# Side-chain replacements in a nanobody against the Abo2 bromodomain

The target was the bromodomain of Abo2, a bromodomain-containing ATPase from Schizosaccharomyces pombe. Every structure and binding effect here was computed, and none was measured.

Target sequence: KIKNKIQVKLSSILEMLRSRYKKFKKPIIDLNDIYIDESNERVVKGKSKDNFEYFLSGNTVTRKKDNACFKMMNFEEIERRLWSGRYCTPKEFLRDIKMIKQDAILSGDVNLKHKAKEMFAHAELNVDEL

Starting nanobody (VHH): QVQLVETGGGLVQAGGSLRLSCAASGNVSSFNVWGWYRQAPGKQRELVAAITSGGRTYYADSVQGRFTISRDNAKNAVYLQMNSLTPEDTAVYFCNAFNIPPNRDNAVEDYWGQGTQVTVSS

Modelled complex:
Amino acid sequence: KIKNKIQVKLSSILEMLRSRYKKFKKPIIDLNDIYIDESNERVVKGKSKDNFEYFLSGNTVTRKKDNACFKMMNFEEIERRLWSGRYCTPKEFLRDIKMIKQDAILSGDVNLKHKAKEMFAHAELNVDEL
Amino acid sequence: QVQLVETGGGLVQAGGSLRLSCAASGNVSSFNVWGWYRQAPGKQRELVAAITSGGRTYYADSVQGRFTISRDNAKNAVYLQMNSLTPEDTAVYFCNAFNIPPNRDNAVEDYWGQGTQVTVSS
Repeated sequence: KIKNKIQVKLSSILEMLRSRYKKFKKPIIDLNDIYIDESNERVVKGKSKDNFEYFLSGNTVTRKKDNACFKMMNFEEIERRLWSGRYCTPKEFLRDIKMIKQDAILSGDVNLKHKAKEMFAHAELNVDEL
Repeated sequence: QVQLVETGGGLVQAGGSLRLSCAASGNVSSFNVWGWYRQAPGKQRELVAAITSGGRTYYADSVQGRFTISRDNAKNAVYLQMNSLTPEDTAVYFCNAFNIPPNRDNAVEDYWGQGTQVTVSS
């Protein structure tokens, strides 16, 4: 199947982002444990240095301390969507990239927030030049 | 072969100003996005400012209001005016130029300069 020109250009932008912002290859919340609490909700202990607990409910990941809801978007998922032809417009791609930034801001980690703002700015500037 | 050459770095006292320049040499087309990055000892390289061919800009929060990026398309060059410098601005500053050529599938042009040292003393 011949890829359209938009998919090829988005792939080039994604490769640049993956190379420069490796911390966003996977979700910023590293969920390596899953617990079932007495309320029949799944409680997942985050592996990040914050050690917060998270709920998994359907498709949402929620931090127990403050009920912050995380999208868990990351470059691996965006790559899967790109290869499956899910992005028909550059705006759809940029929307998913923005979810990474939104999660980083929500996390409260100042350094992660700064890197995500930088990453999203790079994506936005390059998409605008398409 | 495209080469990016940074000039304008040096030693400056806190509160001072410097202007960095970066020019591309060789057989170059225009670039989509120019950027200035910096890397302080023991820290990761960070994007300081960027500018598109259309003049849209980005600034890191730490430099907003103090630094100004500009470009001269005719000279294939980008500039960073750095005012009100503090010791926290001390770093090697790198110029970057990025382009996705319109006529080439999955091809990119991603060029980096060798960097110029900026040192801000107290």

The site was almost entirely helical, comprising target residues between V8 and Y21, others between N111 and E129, and W83. Each mutant was built from and compared with the incumbent, the best design so far, initially the starting nanobody.

## R56T

Binder R56, in CDR2, lay against target E124 and L125 and formed salt bridges with E124 and D128. The threonine mutant ranked far lower. T56 only grazed target L125, probably because a short, neutral side chain could neither reach nor pair with the acids.

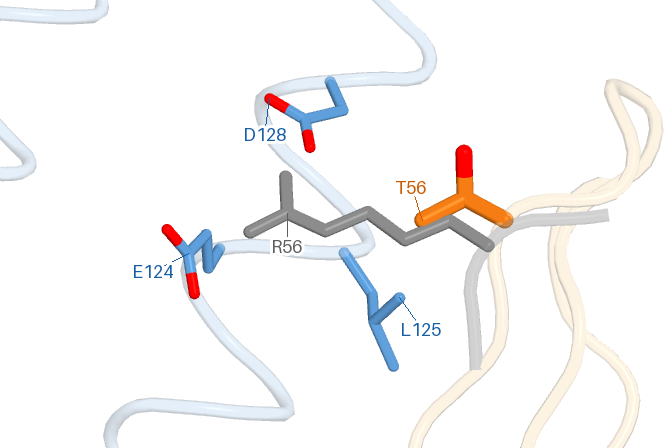
R56T beside target E124, L125 and D128, with the old side chain gray, the new one orange and target residues blue. Each close-up shows one of several predicted models, with close polar atoms joined by dashes; some don't hold up in repeat predictions, and the text doesn't count them.

## N96D

In CDR3, binder N96 hydrogen-bonded to target R20. Aspartate was computed to be strongly unfavorable. No reliable pose emerged, so contacts could not explain why a seemingly complementary charge fared so poorly.

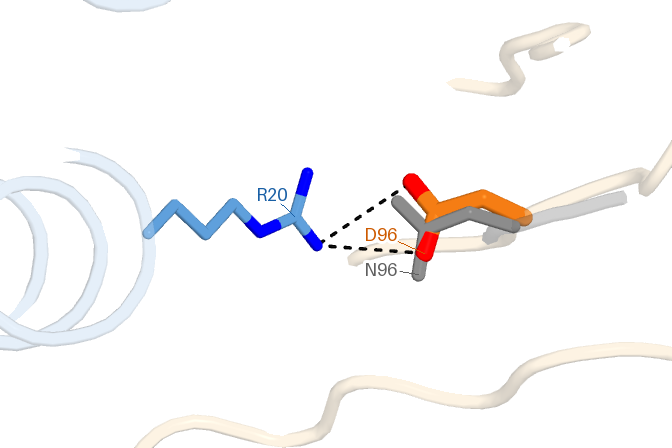
N96D with target R20.

## D110Q

Binder D110, also in CDR3, formed a salt bridge with target R20. With glutamine, predicted affinity was far lower. The nanobody could not be placed with confidence, and loss of the charge pair was a plausible contributor.

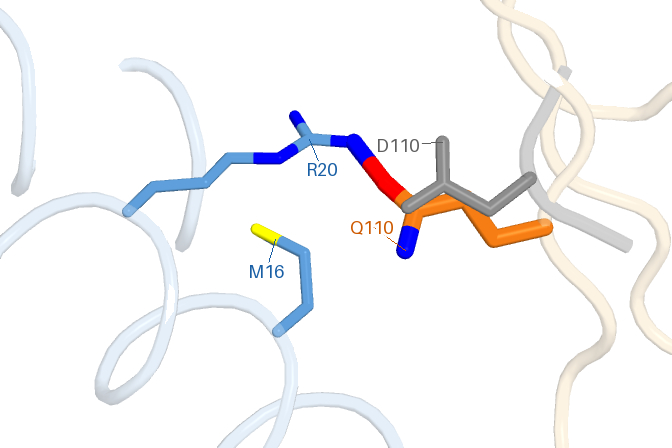
D110Q with target M16 and R20.

## N32R+Y58F

Binder N32 in CDR1 touched and hydrogen-bonded to target E129, while binder Y58 in CDR2 rested on target A121. The pair came out behind in the prediction. R32 met E129 without a hydrogen bond or salt bridge, and F58 stayed on A121. Binder V33 and V108 lost contact with target L125 and S12, respectively. The missing hydrogen bond may have mattered, but neither replacement was tested alone.

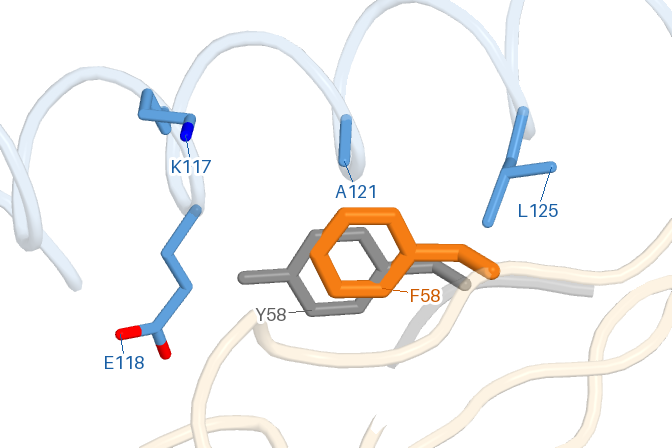
Y58F with target K117, E118, A121 and L125.

## F98M

The ring of binder F98, in CDR3, sat against target M16 and N126. Methionine ranked lower. It touched target M16 and R20, while binder I100 picked up target N126 and the backbone of binder G54 hydrogen-bonded to target E129. The decline despite these gains suggested that a rigid ring filled this space better than a flexible chain.

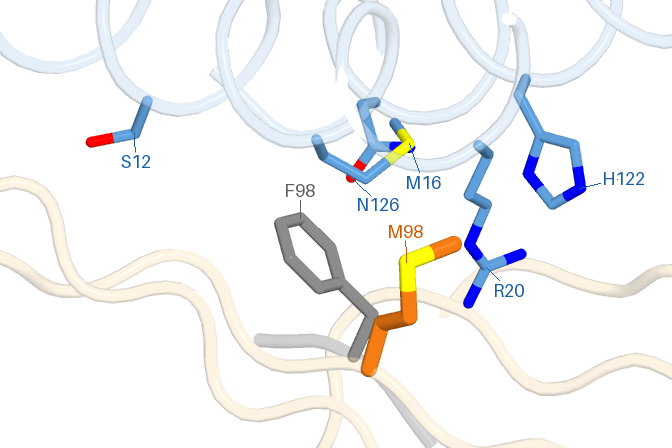
F98M among target S12, M16, R20, H122 and N126.

## Y58K+N106S

Binder Y58 contacted target A121, and binder N106 in CDR3 contacted target V8. This mutant fell far behind in the prediction. K58 lay on target A121 and L125 and formed a salt bridge with E124, but S106 had no lasting contact. Binder I100 moved from target S12 toward K9 and L130, binder P101 took up S12, and binder V33 and V108 lost contacts. Rearrangement of CDR3 may have outweighed the new charge pair.

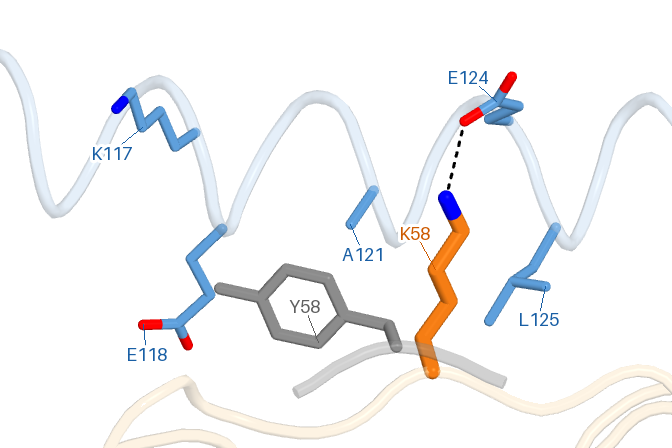
Y58K with target K117, E118, A121, E124 and L125.

## D105W

Binder D105, in CDR3, only brushed target V8. Tryptophan was computed to be unfavorable. It found no stable partner, while binder I100 gained target K9 and binder V33 lost target L125. The large ring apparently added bulk with no target surface to cover.

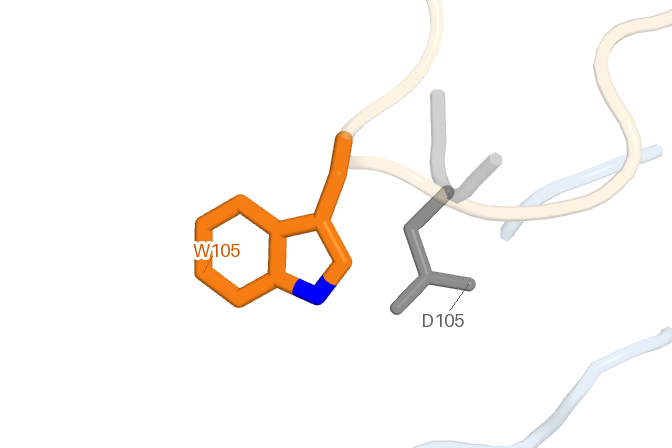
D105W, with the old binder laid onto the new pose and no target residue near enough to draw.

## D110S

Serine replaced binder D110, the salt-bridge partner of target R20. Predicted affinity was lower, leaving the starting nanobody as the incumbent. S110 hydrogen-bonded to R20, and binder V33 and I100 lost contact with target L125 and S12, respectively. Together with the glutamine result, this suggested that the negative charge mattered.

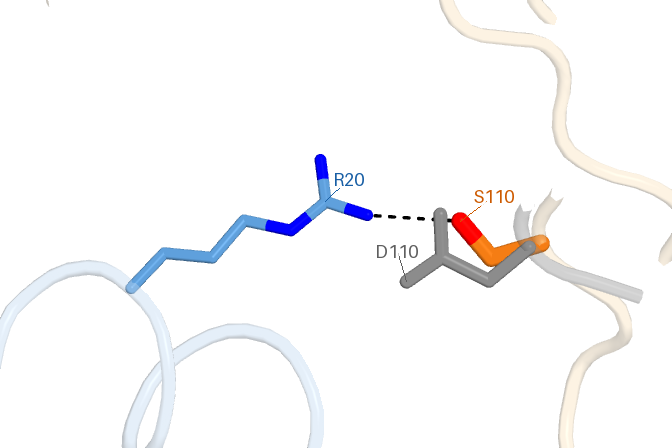
D110S with target R20.

## R104L

Binder R104, in CDR3, had no persistent contact with the target. The leucine mutant ranked higher and became the incumbent. L104 nestled against target K5, V8 and K9, although binder V108 left target S12. Leucine probably suited the valine and the aliphatic stems of the lysines, whose charges could have repelled arginine.

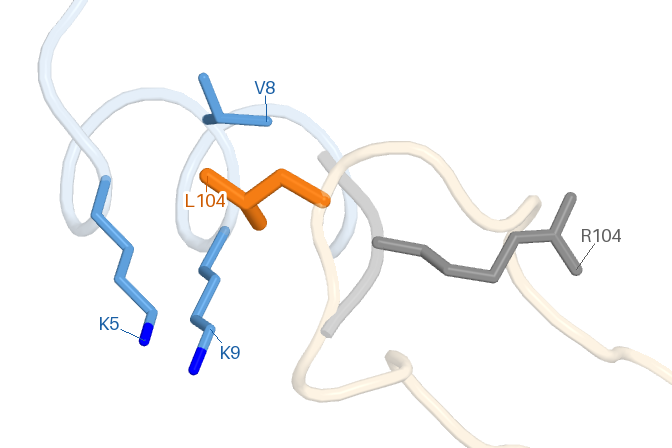
R104L with target K5, V8 and K9.

## F98Y

Binder F98, which contacted target M16 and N126, was replaced by tyrosine. The mutant came out ahead in the prediction and was carried forward. Y98 pressed against target M16, R20 and H122 and hydrogen-bonded to H122 and N126. Keeping the ring while adding a hydroxyl likely satisfied both the nonpolar and polar neighbors.

The pose also shifted. Binder G54 gained a backbone hydrogen bond to target E129, and binder I100 reached target M16 and N126. Binder N32, Y37 and L104 lost their packing against target E129, H122 and K5, respectively.

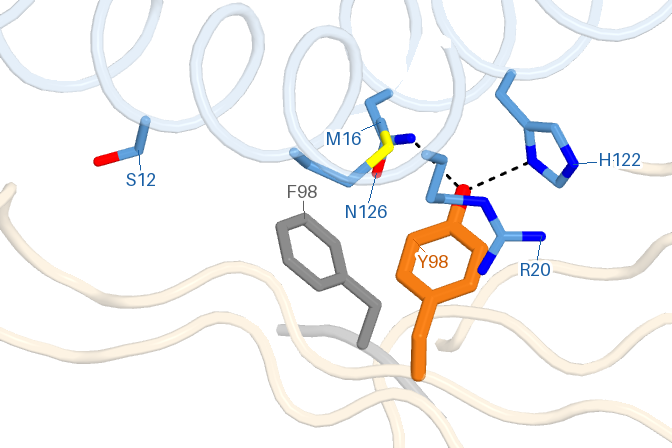
F98Y among target S12, M16, R20, H122 and N126.

## I100L+D105S

In the incumbent's CDR3, I100 touched target S12, M16 and N126, whereas binder D105 had no regular partner. The combination was computed to be favorable, and both replacements were kept. L100 retained those contacts and added target I13, binder P101 gained target E15, and S105 remained unengaged. Leucine's branching may have fitted the helix better, although its effect was not separated from that of removing the aspartate.

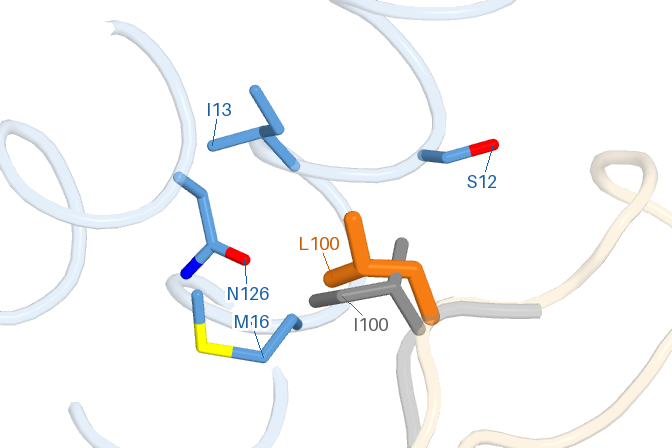
I100L with target S12, I13, M16 and N126.

## V28I

Binder V28, in CDR1, made no sustained target contact. Isoleucine ranked about level with the incumbent and was not retained. It also stayed off the target, so the extra carbon presumably had little to act on.

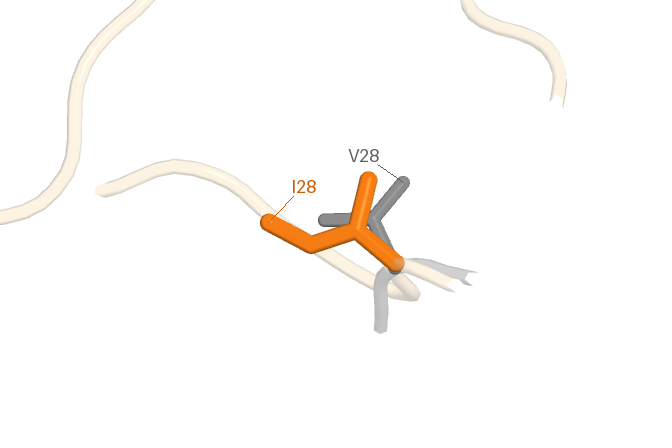
V28I, with no target residue close enough to draw.

## Y58K+N103S

Binder Y58 now rested on target A121 and L125, while binder N103 in CDR3 lacked a stable contact. Predicted affinity was essentially unchanged, and the incumbent stood. K58 touched target E124 and L125, forming a salt bridge with E124. S103 made a hydrogen bond to target S11 and a backbone hydrogen bond to S12, and binder S53 bonded to target E129. These polar gains may have merely offset the lost ring and the cost of shedding water.

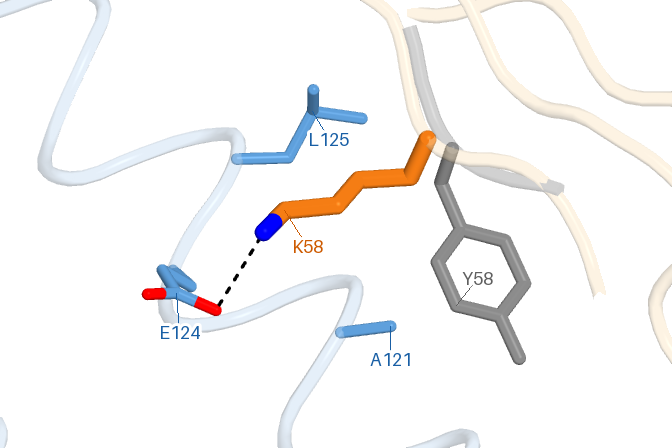
Y58K with target A121, E124 and L125.

## E109Q

Binder E109, in CDR3, did not consistently touch the target. Glutamine was computed to be roughly neutral and was not carried forward. Q109 was equally unengaged, suggesting that this charge mattered little to the interface.

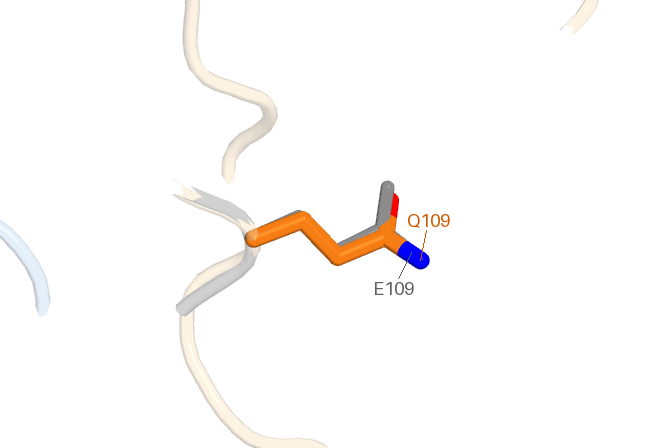
E109Q, with no target residue within drawing distance.

## Y58M+N96V

Binder Y58 covered target A121 and L125, and binder N96 hydrogen-bonded to target R20. The double mutant ranked far lower. It yielded no trustworthy pose. Valine's side chain cannot hydrogen-bond, and the earlier N96D result also pointed to position 96, but a contribution from methionine could not be excluded.

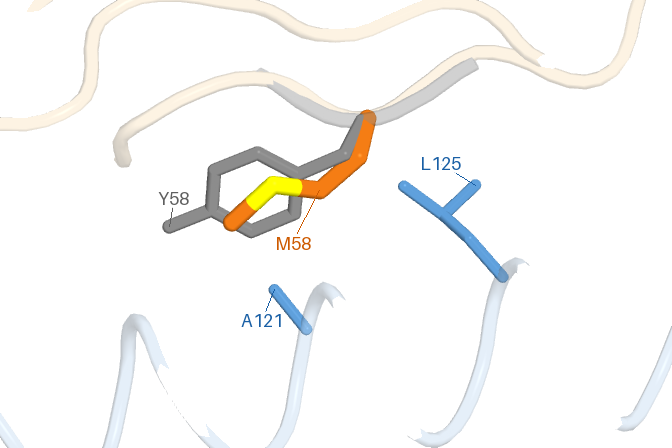
Y58M, with the mutant laid onto the earlier design's pose, beside target A121 and L125.

## F98Y+I100L+R104L+D105S

The best design overall carried these four CDR3 replacements. It ranked far higher than the starting nanobody, and its interface was predicted with confidence.

Final sequence: QVQLVETGGGLVQAGGSLRLSCAASGNVSSFNVWGWYRQAPGKQRELVAAITSGGRTYYADSVQGRFTISRDNAKNAVYLQMNSLTPEDTAVYFCNAYNLPPNLSNAVEDYWGQGTQVTVSS

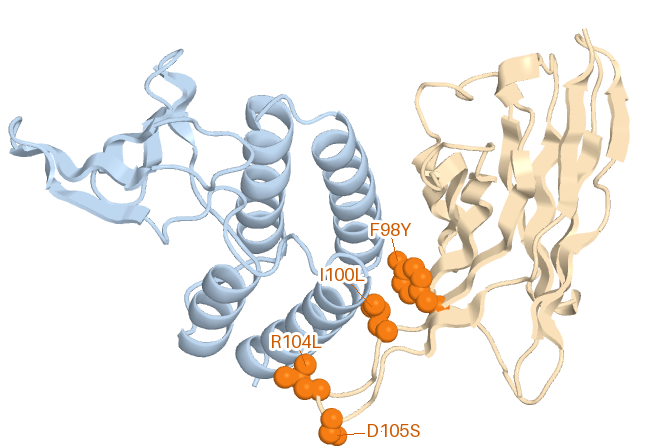
The final complex, with the target pale blue, the binder pale orange and side chains that differ from the start as orange spheres.

## What the predictions favored

Around target R20, the predictions favored asparagine at binder position 96 and aspartate at 110, with framework Y37 supplying another hydrogen bond. Binder position 98 did best with a hydroxyl-bearing aromatic ring, which covered target M16 and bonded to H122 and N126.

Aliphatic side chains suited the target's N-terminal helix. Binder L100, introduced together with S105, lay across target S12, I13 and M16. Binder L104 ended up against target S11 and W83, so its nonpolar character may have mattered more than its first partners.

The target's acidic patch favored a long, positive side chain at binder position 56, where arginine finally paired with target E129 and hydrogen-bonded to the backbone of D128. Binder L47, T52 and Y58 lined the same helix, and no mutant that replaced Y58 ranked higher.

The predictions argued against shortening binder R56, neutralizing D110, replacing N96, removing the ring at 98 or placing tryptophan at 105. Conservative replacements at the unengaged binder positions 28 and 109 brought no predicted benefit.